# Changing a nanobody's interface with a Pseudomonas DUF1493 protein

The target is a DUF1493 family protein from Pseudomonas.

Target sequence: MSLKTAINLDLGCDGADAEQLMQELEELFVIDFIDYDAYRYFQPEGYDVFLKRRAKGRGDKIPLTIGMLYQAIKAKRWDTQELESL

Starting nanobody, numbered sequentially: QVKLQESGGGLVQPGESLTLSCAVSVRAASRYELGWYRQAPGKQREMVASISSDGRTNYLDSVKGRFTVSRDNTKNTVKLQMNSLKPEDTAIYYCNAHVTFLALNIDYWGQGTQVTVSS

Computed backbone of the complex, before any changes:
């Protein structure tokens, strides 16, 4: 596992697992998540078979890397543009 | 905001005791491993004592039996009871809070408190 490992694309984190992970991150660390948009990285929690075919960019989800999580922890703020340029 | 604040350092005679205390201001502090490190002049920082989130302790061999680490999750404090102090215990003592998240090792450090044991 490396800083370039994408938890969503490489490890398959999604749905309730993604929600639990982000909750744990918030509980352990003080991070401002006002700019965070889960839809950039994960499918929404819930059952929706019709969205499978209409989900644009399913292979276009942005990698959410361990390095991005580390930078957000250090910066104490989720800055989407900054994190995604890593 | 993350802050670790040590207190209780000072100048003592050999054989005397000191209690160091650290106020740990981190979110969910009870989930962190807490500990004490020290650094003497010209030496590397070394672990002195640690206490896990579930209360398991670990000690540097040279302090075993003399030092006791404890934590109070209600007050978010970690303490180091130092008995039978020796001149070689002279150092700056640092409070540490450690957690692993997705294989990331995250450490927070206090500013340090001086302990001097006269020779």
């Amino acid at each position: 596992m490396s800083l370039k490992t994408a938890i969503n694309l490489d490890l398959g984190c999604d749905g309730a697992d993604a929600e639990q992970l982000m909750q744990e991150l918030e509980e352990l660390f003080v991070i401002d998540f006002i700019d965070y948009d889960a839809y950039r990285y994960f499918q929404p929690e819930g059952y929706d078979v019709f969205l499978k075919r209409r989900a644009k960019g399913r292979g276009d989800k942005i990698p959410l890397t361990i390095g991005m999580l580390y930078q957000a922890i250090k910066a104490k703020r989720w800055d989407t543009q900054e994190l995604e340029s890593l | 905001q993350v802050k670790l604040q040590e207190s209780g350092g000072g100048l003592v005679q050999p054989g005397e005791s000191l209690t160091l205390s650290c106020a740990v201001s981190v979110r969910a502090a009870s989930r962190y491993e807490l500990g004490w490190y020290r650094q003497a002049p010209g030496k590397q920082r070394e672990m002195v004592a640690s206490i896990s989130s579930d209360g398991r302790t670990n000690y540097l061999d040279s302090v075993k039996g003399r030092f006791t680490v404890s934590r109070d999750n209600t007050k978010n404090t970690v303490k180091l009871q130092m008995n039978s102090l020796k001149p070689e215990d002279t150092a700056i003592y640092y409070c540490n809070a450690h957690v692993t998240f997705l294989a990331l090792n995250i450490d927070y450090w206090g500013q340090g408190t001086q302990v001097t044991v006269s020779s």

All structures and binding effects here are computed, and none has been measured.

## Binder loops against the target's helices

The first mutant, R31Y/F101Y, ranks far worse than the starting design. Originally, binder Arg31 in CDR1 forms a salt bridge with target Glu24, while Phe101 in CDR3 lies against target Leu21, Glu24, Leu25, Leu28 and Phe29. The mutant has no reliable modelled pose. Removing the charge or adding a hydroxyl to this oily patch could be responsible.

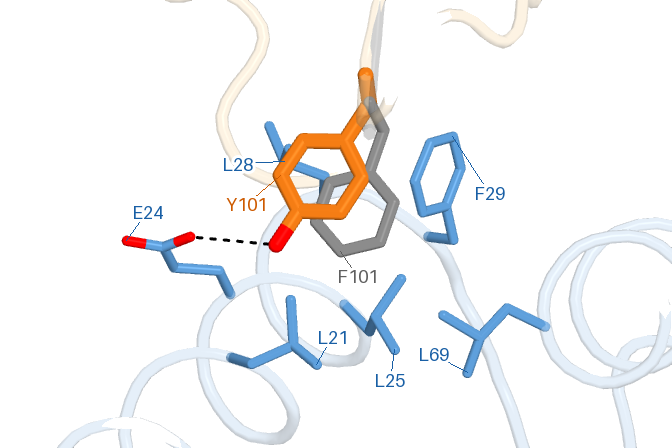
F101Y near target Leu21, Glu24, Leu25, Leu28 and Phe29, with the old side chain gray, the new one orange and the target's residues blue. Each close-up shows one of several predicted models, with close polar atoms joined by dashes; some don't hold up in repeat predictions, and the text doesn't count them.

With F101I/L104F, predicted affinity decreases sharply. Binder Leu104 had rested on target Ile66 and Tyr70, but the complex now cannot be placed with confidence. Both replacements are hydrophobic, so shape probably matters too.

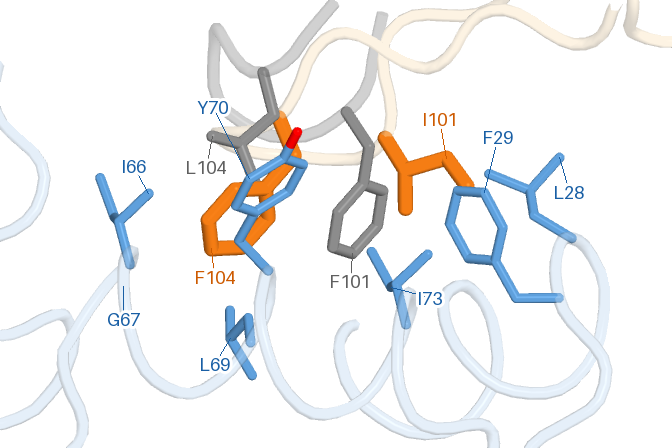
F101I/L104F overlaid on the earlier pose, near target Phe29, Ile66 and Tyr70.

Y32F/F101V ranks worse. Without its hydroxyl, binder residue 32 loses a hydrogen bond to the backbone of target Leu28 and only grazes Phe29. The small Val101 reaches just target Glu24 and Leu25, and binder Val99 leaves target Leu28 and Phe29. New contacts elsewhere in CDR3 apparently fail to compensate.

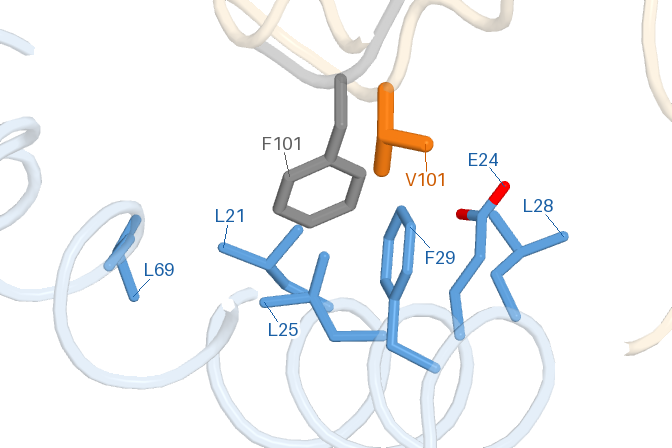
F101V beside target Glu24, Leu25, Leu28 and Phe29.

The calculation strongly disfavors Y32K/L104N. No dependable pose emerges, but putting a charge beside target Leu28 and an amide in place of the leucine on target Ile66 and Tyr70 could both be costly.

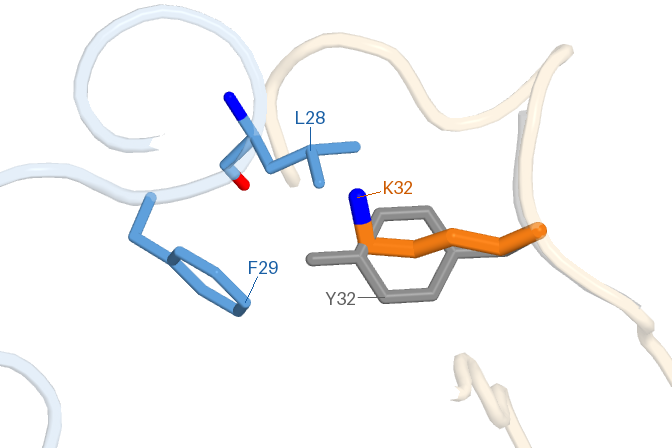
Y32K overlaid on the earlier pose, near target Leu28 and Phe29.

F101R/L104Q also ranks far worse, with its placement uncertain. Charged and polar groups replace CDR3 side chains that covered hydrophobic target surface, where they would probably shed water without finding good partners.

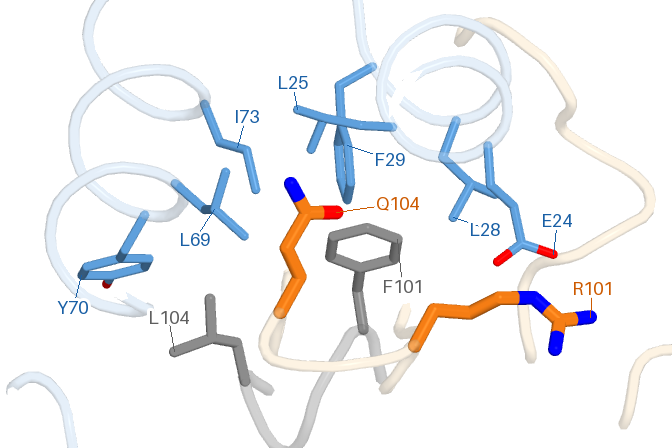
F101R/L104Q overlaid on the earlier pose, near target Leu25, Phe29 and Tyr70.

## Contacts around the hydrophobic patch

Predicted affinity increases with A28S/A103D. Both binder alanines had only brushed the target. Ser28 now makes a backbone-to-backbone hydrogen bond with target Glu27, and Asp103 lies against target Met1. Binder Gln1 and Val2 also reach target Lys76 and Phe29, respectively, although Phe101 leaves target Glu24. Since the serine bonds through its main chain, loop positioning may explain the gain. Both changes are carried forward.

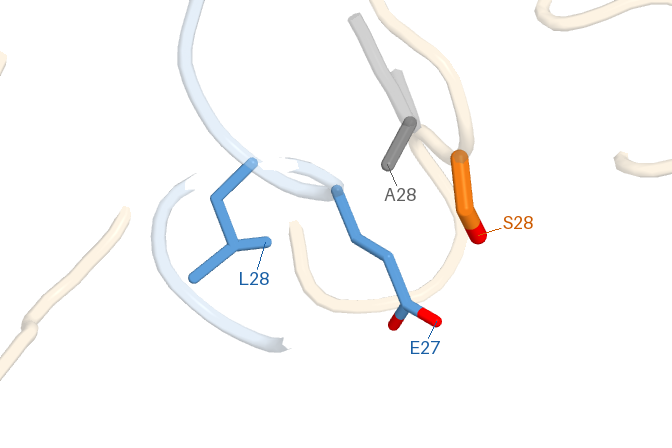
A28S beside target Glu27 and Leu28.

D103S/Y108H ranks far below the best design so far. Binder Asp103 had touched target Met1, and Tyr108 had rested on target Phe29. The mutant yields no trustworthy pose, and the smaller, more polar histidine may cover that ring less well.

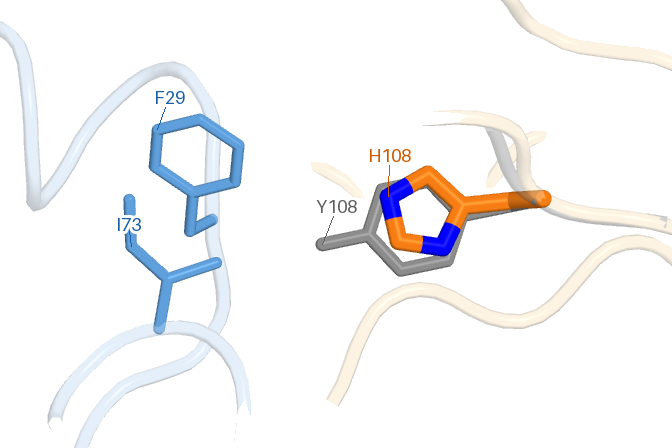
Y108H overlaid on the earlier pose, near target Phe29 and Ile73.

The calculation favors Y32L/L102Y. Binder Leu32 gives up tyrosine's hydrogen bond but stays against target Leu28. Where Leu102 made only glancing contacts, Tyr102 hydrogen-bonds to the backbone of target Met1 and meets Leu3, Ile66 and Tyr70, plausibly because its ring reaches farther.

The pose shifts: binder Phe101 now sits among target Phe29, Ile66, Leu69, Tyr70 and Ile73, while binder Gln1 and Val2 lose their new contacts. Both changes are kept, though their contributions cannot be separated.

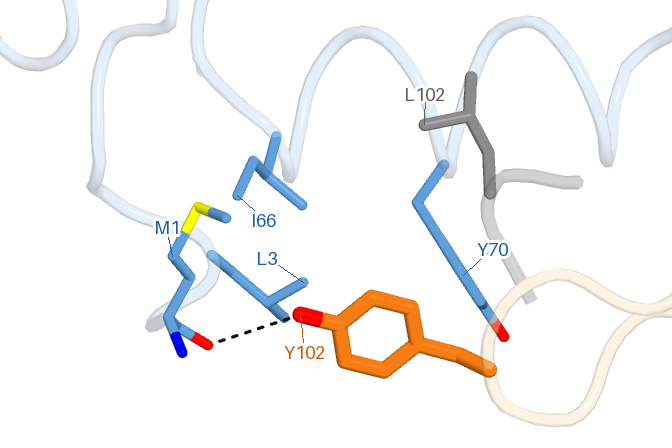
L102Y near target Met1, Leu3, Ile66 and Tyr70, with the old binder overlaid on the new pose.

For R31I/D103K, predicted affinity decreases steeply. In the best design so far, binder Arg31 pairs with target Glu24, and Asp103 now hydrogen-bonds to target Tyr70. Isoleucine cannot form the salt bridge and lysine reverses the aspartate's charge, either of which might explain why no convincing pose is found.

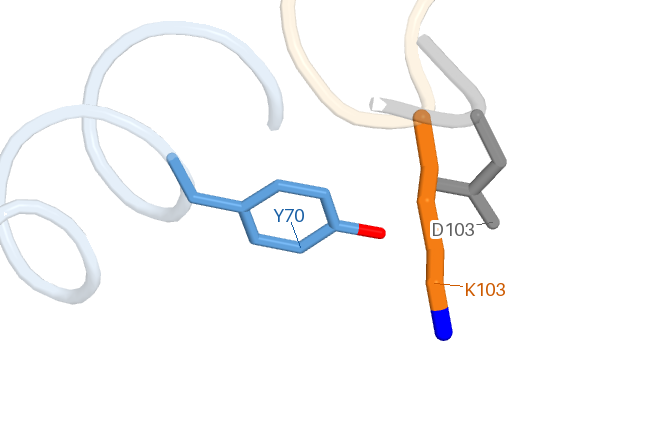
D103K overlaid on the earlier pose, near target Tyr70.

## The target surface around Leu28, Phe29 and Tyr70

R27K/V99F is strongly disfavored by the calculation. Binder Lys27 touches target Glu27 but lacks the arginine's backbone hydrogen bond to it and its contact with target Gln23. Binder Phe99 keeps target Leu28 but trades Phe29 for Leu25, suggesting that the ring is too bulky for valine's place.

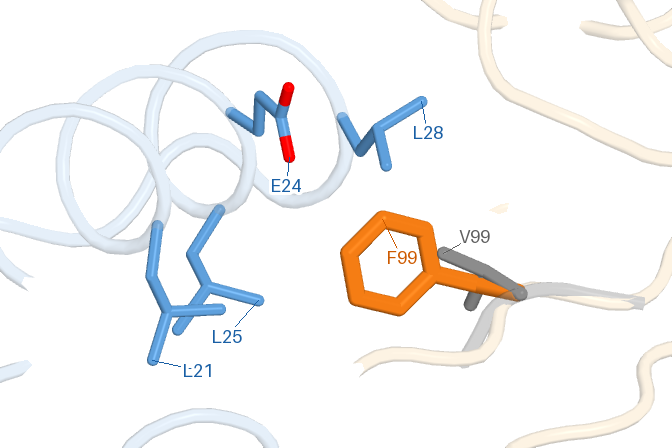
V99F near target Leu21, Glu24, Leu25 and Leu28, with the old binder overlaid on the new pose.

L104I/Y108A ranks far worse. Before the changes, binder Leu104 lies along target Tyr70, Ile73 and Lys74, and Tyr108 hydrogen-bonds to the backbone of target Leu28. The mutant's pose is unresolved. Alanine cannot supply that bond, and isoleucine's different branching may fit the helix poorly.

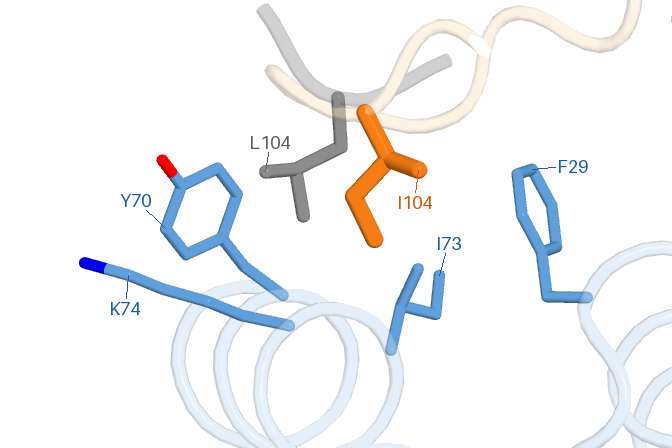
L104I overlaid on the earlier pose, near target Tyr70, Ile73 and Lys74.

A large decrease in predicted affinity follows F101W/I106V. Binder Trp101 keeps phenylalanine's partners except target Ile66, Val106 touches target Phe29 as isoleucine did, and Tyr102 loses target Leu3. These modest differences do not explain so large a drop, though the bigger ring may strain the fit.

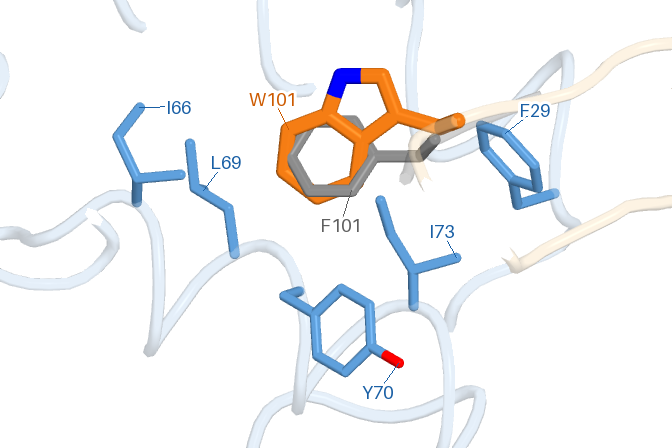
F101W among target Phe29, Ile66, Leu69, Tyr70 and Ile73.

T100N/D103K likewise ranks far worse. Binder residue 100 only skims target Phe29 before and after, whereas Lys103 loses the aspartate's hydrogen bond and close contact with target Tyr70. Binder Val99 also leaves target Leu28. Lysine cannot accept a hydrogen bond as aspartate does, making it the likelier cause.

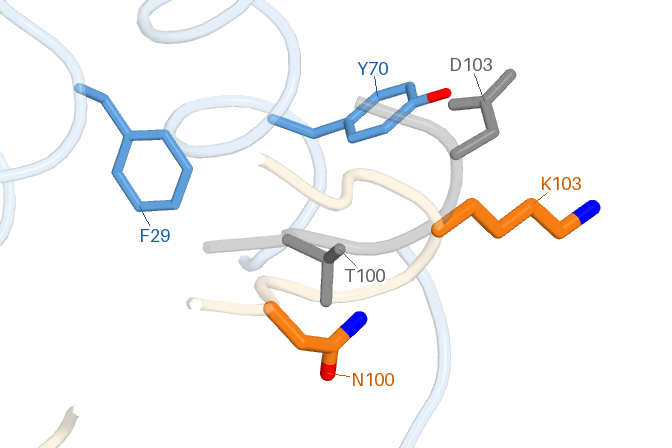
T100N/D103K near target Phe29 and Tyr70.

F101Y/Y108V is disfavored by the calculation. The pose shifts, and binder Tyr101 leaves the cluster around target Phe29 and Ile73 for Leu21, Leu25 and Glu24, hydrogen-bonding to the last. The hydroxyl may prefer this more polar setting. Binder Val108 loses tyrosine's bond to target Leu28, and new polar contacts from binder Gln1, Val2 and Arg27 seem not to make up the difference.

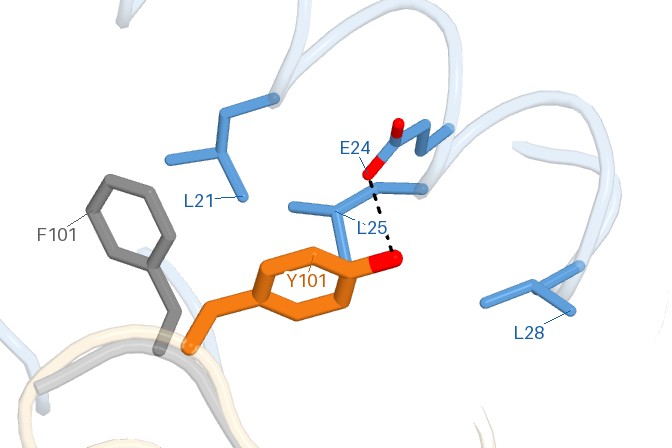
F101Y near target Leu21, Glu24, Leu25 and Leu28, with the old binder overlaid on the new pose.

Predicted affinity decreases greatly with T100N/F101L. In another shifted pose, binder Asn100 has no lasting contact, and Leu101 touches only target Leu25. Binder Tyr102 exchanges target Leu3 and Tyr70 for Ile7 and Leu11. Leucine may be too small to hold the loop where phenylalanine did.

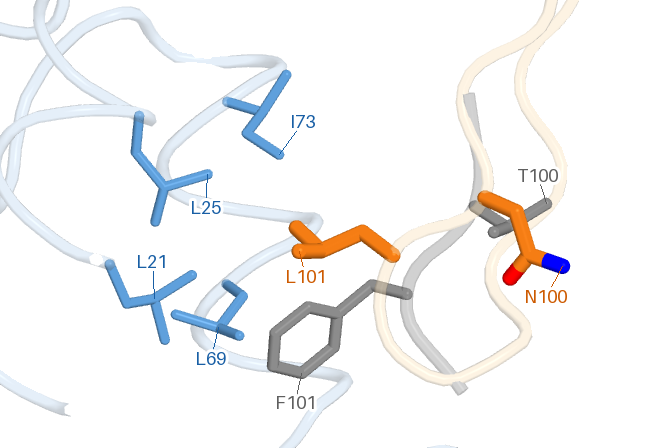
T100N/F101L near target Leu21, Leu25, Leu69 and Ile73, with the old binder overlaid on the new pose.

## CDR3 and its CDR1 neighbors

N105R/I106N ranks better, and both changes enter the best design so far. Binder Asn106 preserves isoleucine's contact with target Phe29 and adds a hydrogen bond to the backbone of target Leu28, a natural partner for an amide. Binder Arg31 settles against target Glu24, while Tyr102 loses target Leu3. Residue 105 has no persistent contact before or after, so its role is unexplained.

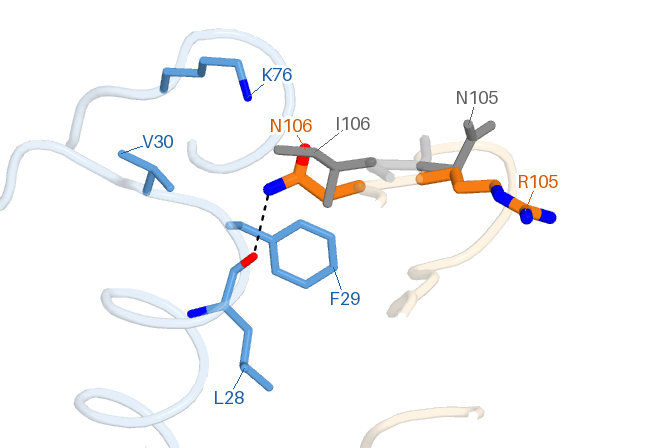
N105R/I106N near target Leu28, Phe29, Val30 and Lys76.

The calculation heavily disfavors R27G/L104S and gives it no secure pose. Glycine removes the binder side chain lying against target Glu27 and may loosen CDR1. Serine is probably too small and polar to replace leucine along target Tyr70, Ile73 and Lys74.

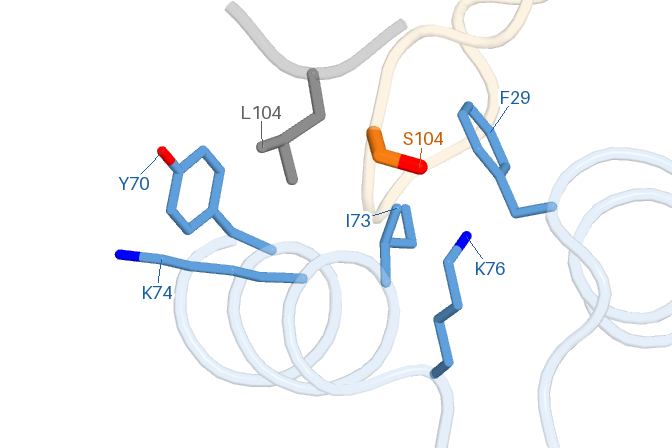
L104S overlaid on the earlier pose, near target Tyr70, Ile73 and Lys74.

Predicted affinity is essentially unchanged by T100F/N106I. Binder Phe100, like threonine, only skims target Phe29. Ile106 keeps its contact with that ring but loses the hydrogen bond to target Leu28, from which binder Val99 also withdraws. The bond may therefore be dispensable, unless Phe100 offsets its loss. Neither change is kept.

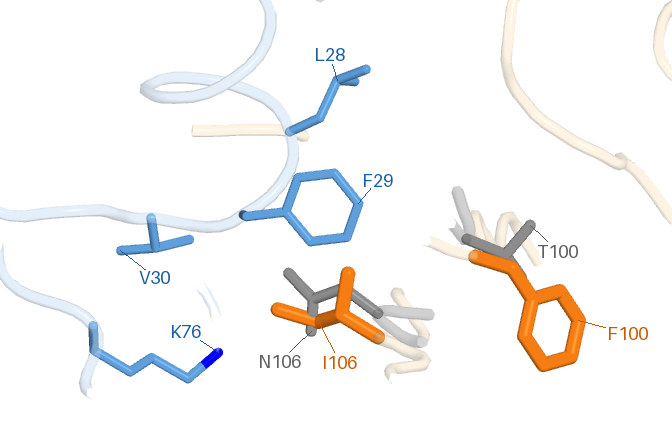
T100F/N106I near target Leu28, Phe29, Val30 and Lys76.

L32Y/V99S ranks far worse, and its pose is uncertain. Binder Leu32 and Val99 had both rested on target Leu28, with Val99 also covering Phe29. Serine offers little hydrophobic surface, and tyrosine, tolerated at position 32 in the starting design, may not suit the shifted pose.

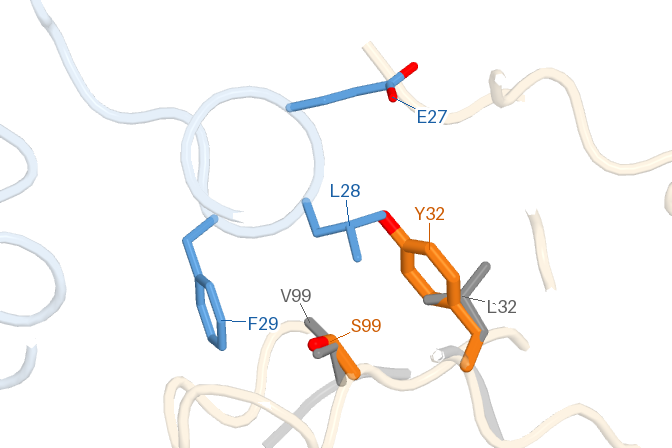
L32Y/V99S overlaid on the earlier pose, near target Glu27, Leu28 and Phe29.

## What this target wants from a binder

The best design overall carries A28S/Y32L/L102Y/A103D/N105R/I106N. It ranks far better than the start and has a confidently predicted interface.

Final sequence: QVKLQESGGGLVQPGESLTLSCAVSVRSASRLELGWYRQAPGKQREMVASISSDGRTNYLDSVKGRFTVSRDNTKNTVKLQMNSLKPEDTAIYYCNAHVTFYDLRNDYWGQGTQVTVSS

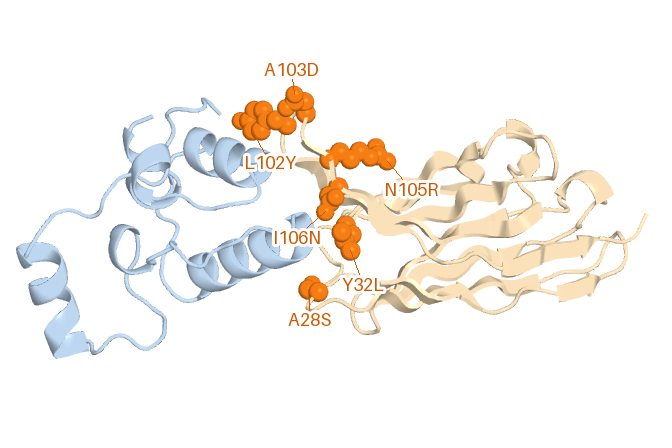
The final complex, with the target pale blue, the binder pale orange and side chains that differ from the start as orange spheres.

The predictions favor close-fitting hydrophobic side chains at the center. Binder Phe101 sits among target Phe29, Ile66, Leu69, Tyr70 and Ile73, with Tyr102 covering target Ile66 and Tyr70 and Leu104 lying along Tyr70, Ile73 and Lys74. The compact binder residues Leu32 and Val99 cover target Leu28.

Around this center, the predictions favor polar groups with specific partners: binder Arg31 with target Glu24, Arg27 with target Glu27, Asp103 with target Tyr70, and Tyr108 with the backbone of target Leu28. Binder position 106 appears to accept asparagine or isoleucine, while 100 and 105 make little direct contact.

The calculation argues against replacing binder Phe101 or Leu104, even conservatively, as well as against bulk or polarity at 99, lysine at 103, and losing Arg27, Arg31 or Tyr108. Because every mutant combines two changes, these preferences remain inferences, best supported at 101 and 104, where many different replacements all appear in mutants that rank worse.